# Reshaping a nanobody's interface with a bacterial regulator

The target was a putative bacterial transcriptional regulator, possibly just one domain of it: MEKKNVSKGDIAIGQRIRKIREEKSMTQKKLAEKVMVSPSSITRLESGQTMVSVFTIIKIAEVLNTSISFLLSGDEDDLNKSDILEIAKKLDRCTTEQREILLQSFGNILDAFFLS

The starting binder was a 118-residue nanobody: EVQLVESGGGLVQPGGSLRLSCAASGYTFSRLILGWYRQAPGKGREFVAAIYGNDNTNYADSVKGRFTISRDNSKNTVYLQMNSLRAEDTAVYYCAAVKIFSSGDIYWGQGTQVTVSS

Computed backbone of the complex, before any changes:
Amino acid sequence: MEKKNVSKGDIAIGQRIRKIREEKSMTQKKLAEKVMVSPSSITRLESGQTMVSVFTIIKIAEVLNTSISFLLSGDEDDLNKSDILEIAKKLDRCTTEQREILLQSFGNILDAFFLS
Amino acid sequence: EVQLVESGGGLVQPGGSLRLSCAASGYTFSRLILGWYRQAPGKGREFVAAIYGNDNTNYADSVKGRFTISRDNSKNTVYLQMNSLRAEDTAVYYCAAVKIFSSGDIYWGQGTQVTVSS
């Protein structure tokens, strides 16, 4: 049976975003401005009603000064195989150009994270 | 640094169409998130649309279904196709960009006037 955890994962990602945003005393409107989405997109993302593109997640992590790994998994030390497979499936939906950008940027972010 | 130049604004009748263009330079185009904002007289600047990849888009509710954002990476250009225009769409339209992997603020174009009037 194919495990469907997207809606549960979406809620967890949204809650982590909300928590970090509130810790920085940033409004949903301000976050929306900094990442170039509608304010309602941030509201729906944080409540788990909608997921956004990987590009938007990357920019949110940048704006909130947190890691993409923490936003996606909640555990910076451990990604299990099913999480890695799910990320790989999403990357397969990208164009070759998009995937190259994401993988290079992912690598650069990971390198910067571990070398700091 | 990132430079954005808009074109395509003008005067159009209600129900008409316009296509705005924005040429980007000074940075790697594929590493930009691109979009459009607008500002009507006496109002604040409001989000219209953004594009994050070839098919990842986000629209303000007021324009959804009427406006389409797209990009042409070979021309370093983002477009806003505006259909079924209404008087309330009258505004200065600004091209906007952010670098995906930088903490910097939004880069803005000079703006292009769109006027929807009988």
């Amino acid at each position: 049976m194919e495990k469907k955890n997207v809606s549960k994962g979406d809620i967890a990602i949204g809650q982590r975003i909300r928590k970090i945003r509130e810790e920085k005393s940033m409004t949903q409107k301000k976050l929306a401005e900094k990442v170039m989405v509608s304010p309602s997109s941030i509201t729906r993302l944080e409540s788990g009603q909608t997921m956004v593109s990987v590009f938007t997640i990357i920019k949110i992590a940048e704006v909130l000064n947190t890691s993409i790994s923490f936003l996606l998994s909640g555990d910076e030390d451990d990604l299990n195989k099913s999480d890695i497979l799910e990320i790989a499936k999403k990357l397969d939906r990208c164009t070759t150009e998009q995937r190259e950008i994401l993988l290079q940027s992912f690598g650069n972010i990971l390198d910067a994270f571990f070398l700091s | 640094e990132v430079q954005l130049v808009e074109s395509g604004g003008g005067l159009v009748q209600p129900g008409g169409s316009l296509r705005l263009s924005c040429a980007a330079s000074g940075y790697t185009f594929s590493r930009l998130i691109l979009g459009w904002y607008r500002q009507a007289p006496g109002k604040g600047r409001e989000f219209v649309a953004a594009i994050y990849g070839n098919d990842n888009t986000n629209y303000a509710d007021s324009v959804k279904g009427r406006f389409t954002i797209s990009r042409d990476n070979s021309k370093n250009t983002v477009y806003l196709q505006m259909n079924s225009l209404r008087a309330e769409d009258t505004a200065v339209y600004y091209c906007a960009a952010v670098k995906i992997f930088s903490s910097g603020d939004i880069y803005w174009g000079q703006g292009t006037q769109v006027t929807v009037s009988s």

The site combined a target loop, Met36 to Ser38, with helical residues including Phe55, Ile58, Lys59 and Glu62. The binder's CDR2 lay along that loop, while CDR3 reached the helix. Numbering runs sequentially along each chain, without an antibody scheme. All structures and binding effects were computed; none were measured. Each variant was made from, and compared with, the working design, meaning the best so far.

## CDR2 and the target loop

Y52N was predicted to be advantageous and gave the new working design. The binder's Tyr52 had hydrogen-bonded to the target's Met36 backbone and rested against Val37 and Phe55; the smaller Asn52 kept only Phe55. However, the pose shifted, letting the binder's Arg31 form a salt bridge with target Glu100 and its Asn54 bond to the target's Leu103 backbone. The benefit may have come from this repositioning.

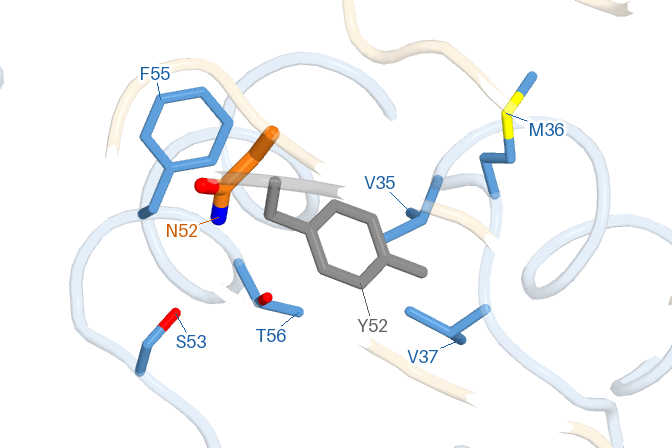
Y52N near target Met36, Val37 and Phe55, with the old side chain gray, the new one orange and target residues blue. These views use one predicted model apiece and draw its polar contacts as dashes; some don't hold up in repeat predictions, and the text doesn't count them.

N58D/I100M was expected to enhance affinity, and both swaps were carried forward. Like the asparagine before it, the binder's Asp58 touched target Val37 and hydrogen-bonded to Ser41 and the Ser38 backbone, but it also engaged the Ser38 side chain. Carboxylates are good partners for serine hydroxyls. In CDR3, the flexible Met100 extended isoleucine's packing from target Phe55 to Ile58 and Lys59. Either swap could have supplied the gain.

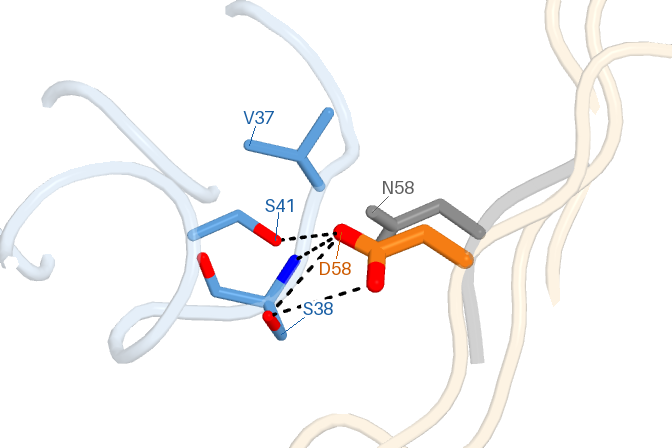
N58D beside target Val37, Ser38 and Ser41.

N52H was predicted to diminish binding, so Asn52 stayed. Histidine restored the hydrogen bond to the target's Met36 backbone but gave up Phe55, and the binder's Trp108 met target Glu33. Packing on Phe55 may have been worth more than these additions.

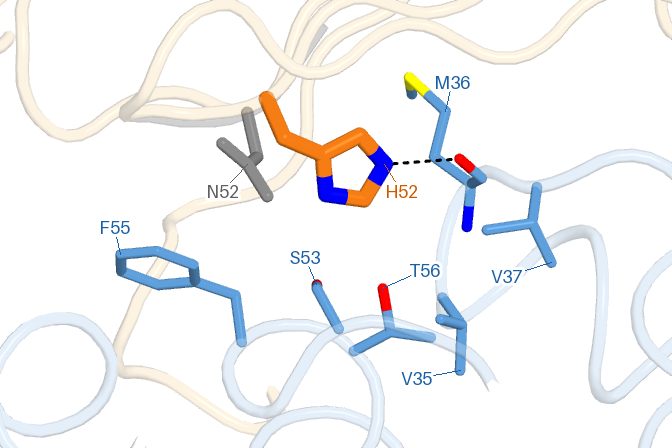
N52H near target Met36 and Phe55.

With D58L, affinity was expected to fall sharply. No reliable complex emerged, so leucine's contacts were unknown. It resembles aspartate in shape but cannot make side-chain hydrogen bonds, and probably left the target's Ser38 and Ser41 without a polar partner.

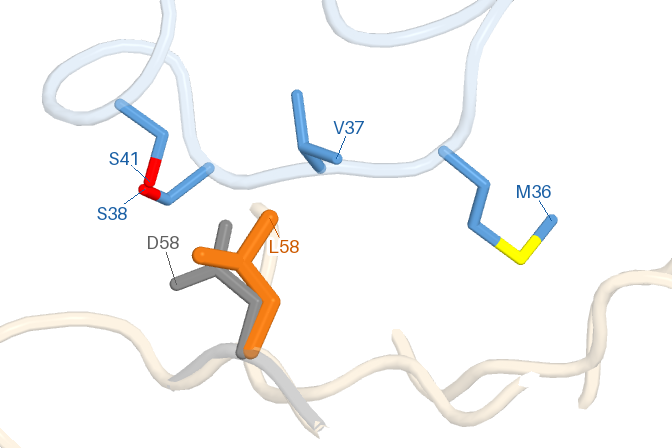
D58L overlaid on the earlier pose, near target Val37, Ser38 and Ser41.

## Contacts across the three CDRs

R31H/N52Y/N54I/A96I was predicted to be severely damaging, and its placement was uncertain. It removed the arginine paired with target Glu100, replaced two asparagines lying against target Phe55, and enlarged the alanine touching target Met36. Lost charge or crowding could have been responsible, but no swap could be singled out.

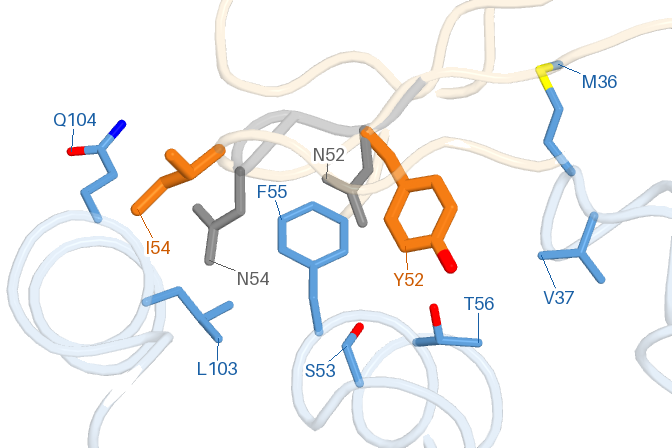
N54I and N52Y overlaid on the earlier pose, near target Val37, Phe55 and Leu103.

D58N/A96M/M100V/F101K was expected to reduce affinity greatly, again without a dependable pose. It undid the charge at binder position 58, shortened Met100 and added bulk facing target Met36. It also put lysine where the binder's Phe101 had nestled against target Thr96, Arg99, Glu100 and Leu103. Any of these might have disrupted the fit.

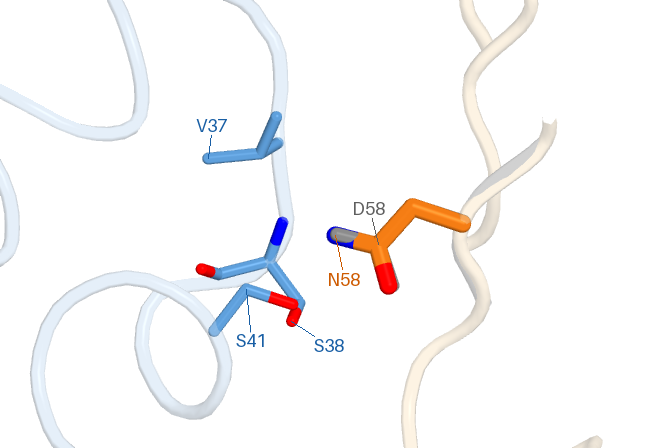
D58N overlaid on the earlier pose, beside target Val37, Ser38 and Ser41.

A drop in binding was predicted for L34F/S103T. Phenylalanine in CDR1, like leucine, only grazed target Met36, while threonine in CDR3 turned a faint contact with target Glu62 into firmer packing. Elsewhere, the binder's Asp105 lost its salt bridge to target Lys34, which may have offset that improvement.

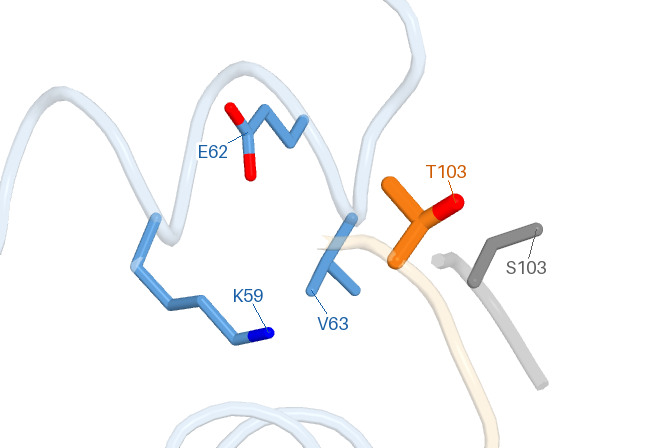
S103T near target Lys59, Glu62 and Val63.

D58S was predicted to be damaging, and Asp58 was retained. Serine still touched target Val37 and bonded to the Ser38 backbone, but lost the side-chain bonds to Ser38 and Ser41. Polarity alone seemed insufficient: this position probably needed aspartate's reach, and perhaps its charge.

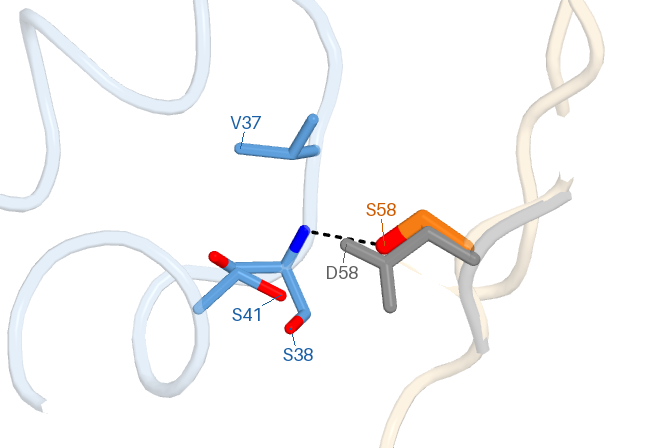
D58S beside target Val37, Ser38 and Ser41, with the earlier binder overlaid on the new pose.

S30D/R31K/A50G/N54Y was predicted to be tolerated, with no clear gain, and was not adopted. In CDR1, Asp30 formed a salt bridge with target Arg99, while Lys31 paired with target Asp92 in place of Glu100 but sat near the like-charged Arg99. In CDR2, Tyr54 spread across target Phe55, Arg99, Glu100 and Leu103, whereas Gly50 largely surrendered alanine's contact with target Met36. Gains at the edge may have been cancelled by charge repulsion and looser central packing.

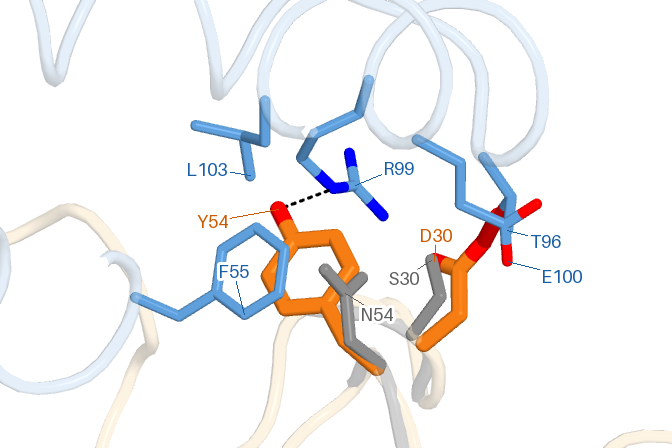
N54Y and S30D near target Phe55, Thr96 and Arg99, with the earlier binder overlaid on the new pose.

N52Y/G53P/N54D/Y59P was predicted to boost binding, and all four swaps entered the working design. The restored Tyr52 packed against target Val37, Phe55 and Thr56 and now hydrogen-bonded to the Val35 backbone. The binder's Asp54 kept asparagine's contact with Phe55. Neither proline made lasting target contact, where glycine and tyrosine had made only faint ones, and the binder's Asp105 lost its salt bridge. Proline restricts backbone motion, so the pair may have shaped CDR2 to seat tyrosine better, although no variant tested this separately.

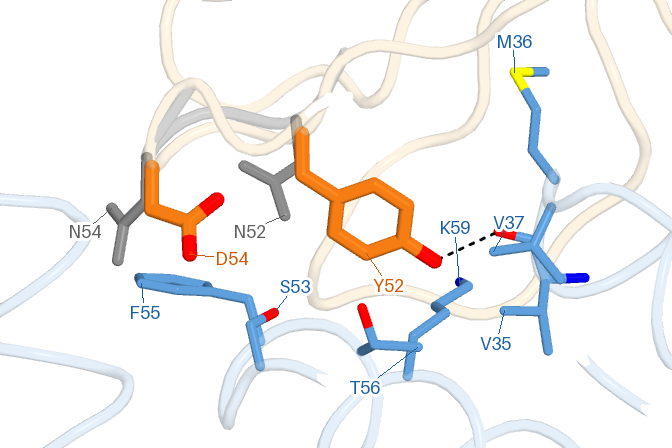
N52Y and N54D near target Val35, Val37, Phe55 and Thr56, with the earlier binder overlaid on the new pose.

## Around target Met36

I33Q/Y52A was expected to reduce affinity substantially. Glutamine in CDR1 kept isoleucine's contact with target Met36 and added bonds to the Val35 and Met36 backbone, but lost target Lys59. Alanine retained none of Tyr52's contacts. The binder's Asp61 also lost its bond to target Ser40, and Met100 left target Ile58. The new hydrogen bonds apparently could not replace so much packing.

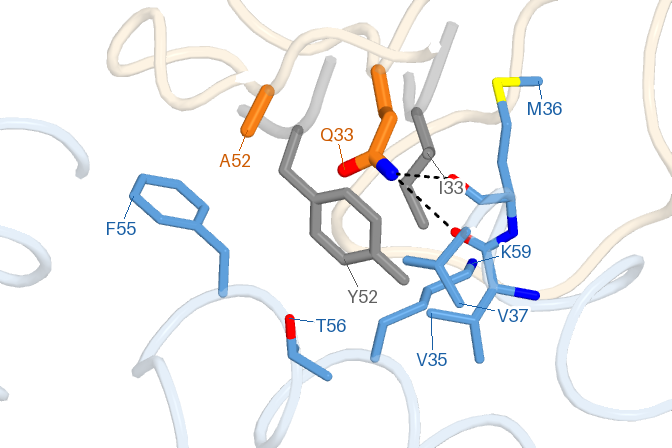
I33Q and Y52A near target Val35, Met36, Phe55 and Lys59.

For Y52S/N56L/D58Y/A97R, a large loss of binding was predicted, and no trustworthy pose was found. The binder's Asn56 and Ala97 had hardly met the target, but Tyr52 and Asp58 had flanked target Val37 and bonded to the nearby backbone. Replacing both was a plausible cause, though the other swaps could have contributed.

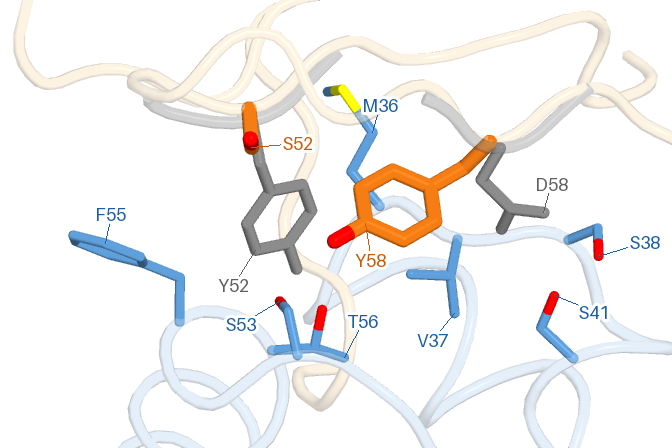
D58Y and Y52S overlaid on the earlier pose, near target Val37, Ser38, Ser41 and Phe55.

G35Y alone was predicted to be highly damaging. The binder's Gly35 had only brushed target Met36, and tyrosine packed against it. Yet the pose moved: the binder's Ile33 and Ala50 both lost Met36, and Ile33 also lost target Lys59. The ring probably filled space that the methionine needed.

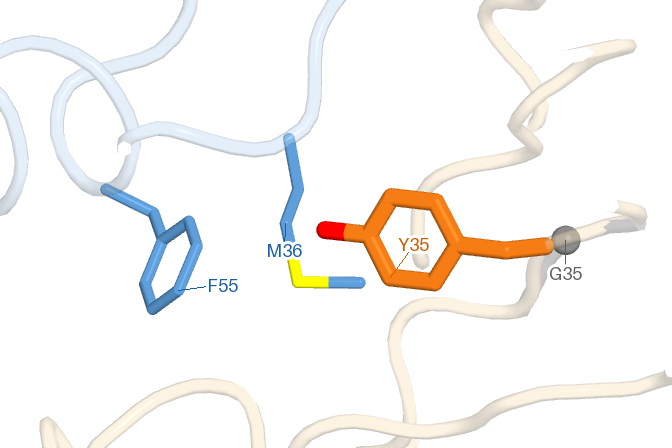
G35Y near target Met36 and Phe55, with the earlier binder overlaid on the new pose.

## CDR3 and its neighbors

D54G/I106V was expected to diminish binding markedly. Glycine abandoned aspartate's contact with target Phe55, and valine, one carbon smaller than isoleucine, scarcely reached target Met36. The binder's Val98 gained target Lys59, but its Asp61 lost target Ser40. Thinner packing at both hydrophobic residues may explain part of the decline.

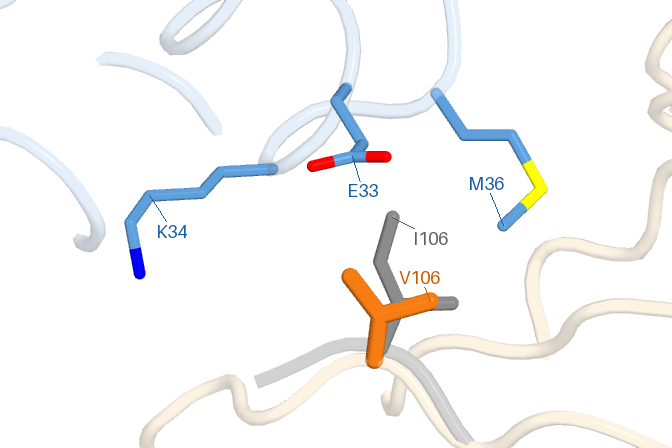
I106V near target Glu33, Lys34 and Met36, with the earlier binder overlaid on the new pose.

Affinity was predicted to drop steeply with L34F/A96F/K99R/S102A, which could not be placed confidently. The binder's Lys99 and Ser102 had bonded to target Lys59 through their backbones, which a swap need not disturb, and Leu34 had made little contact. A large ring replacing Ala96 against target Met36 was one suspect, but this remained an inference.

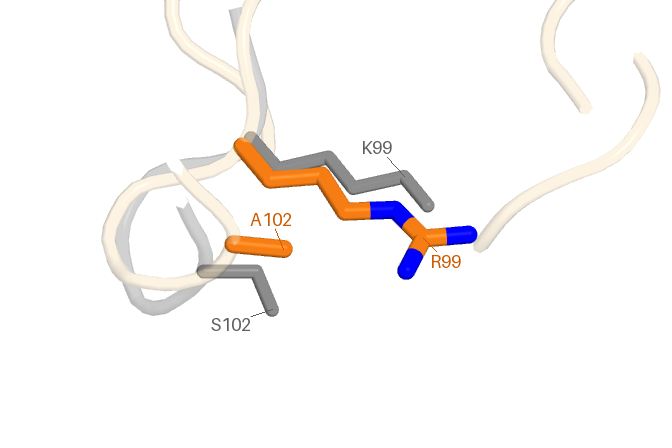
K99R and S102A overlaid on the earlier pose, with no target residue close enough to draw.

S102N was predicted to leave binding essentially unchanged and was not kept. The backbone hydrogen bond from this binder position moved from target Lys59 to Glu62, apparently an even exchange.

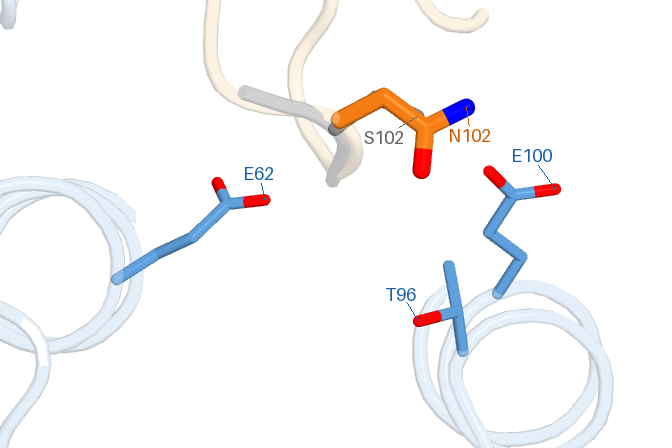
S102N near target Glu62, Thr96 and Glu100, with the earlier binder overlaid on the new pose.

## What the site favors

The best design carried G53P/N54D/N58D/Y59P/I100M. It had a confidently modelled interface and was predicted to bind far better than the starting nanobody: EVQLVESGGGLVQPGGSLRLSCAASGYTFSRLILGWYRQAPGKGREFVAAIYPDDNTDPADSVKGRFTISRDNSKNTVYLQMNSLRAEDTAVYYCAAVKMFSSGDIYWGQGTQVTVSS

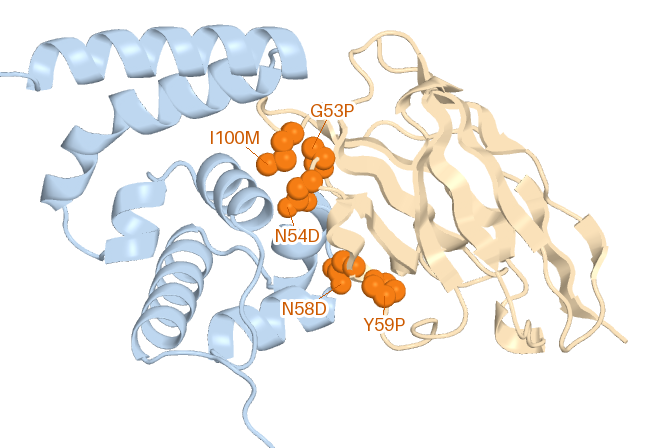
The whole final complex, with the target pale blue, the binder pale orange and side chains differing from the start as orange spheres.

The predictions favored a snug, mostly hydrophobic cradle for target Met36, formed by the binder's Ile33, Tyr37, Phe47, Ala50, Ala96, Val98 and Ile106. Gly35 appeared to leave necessary room. Bulk there was unfavorable, as was every combination that enlarged Ala96.

Along the target's serines, the predictions favored aspartate at binder position 58 over serine and especially leucine, with the binder's Asp61 engaging target Ser40 and Arg44. Target Phe55 suited contact from binder positions 52, 54 and 100. Position 52 depended on context: asparagine was preferred in the original loop, while tyrosine did well alongside Pro53, Asp54 and Pro59. In CDR3, the favored arrangement put Met100 and Phe101 against target Ile58, with backbone bonds to target Lys59 and Glu62.

Overall, the predictions argued against crowding target Met36, stripping packing from target Phe55, or shortening or removing the polar side chain that reached target Ser41.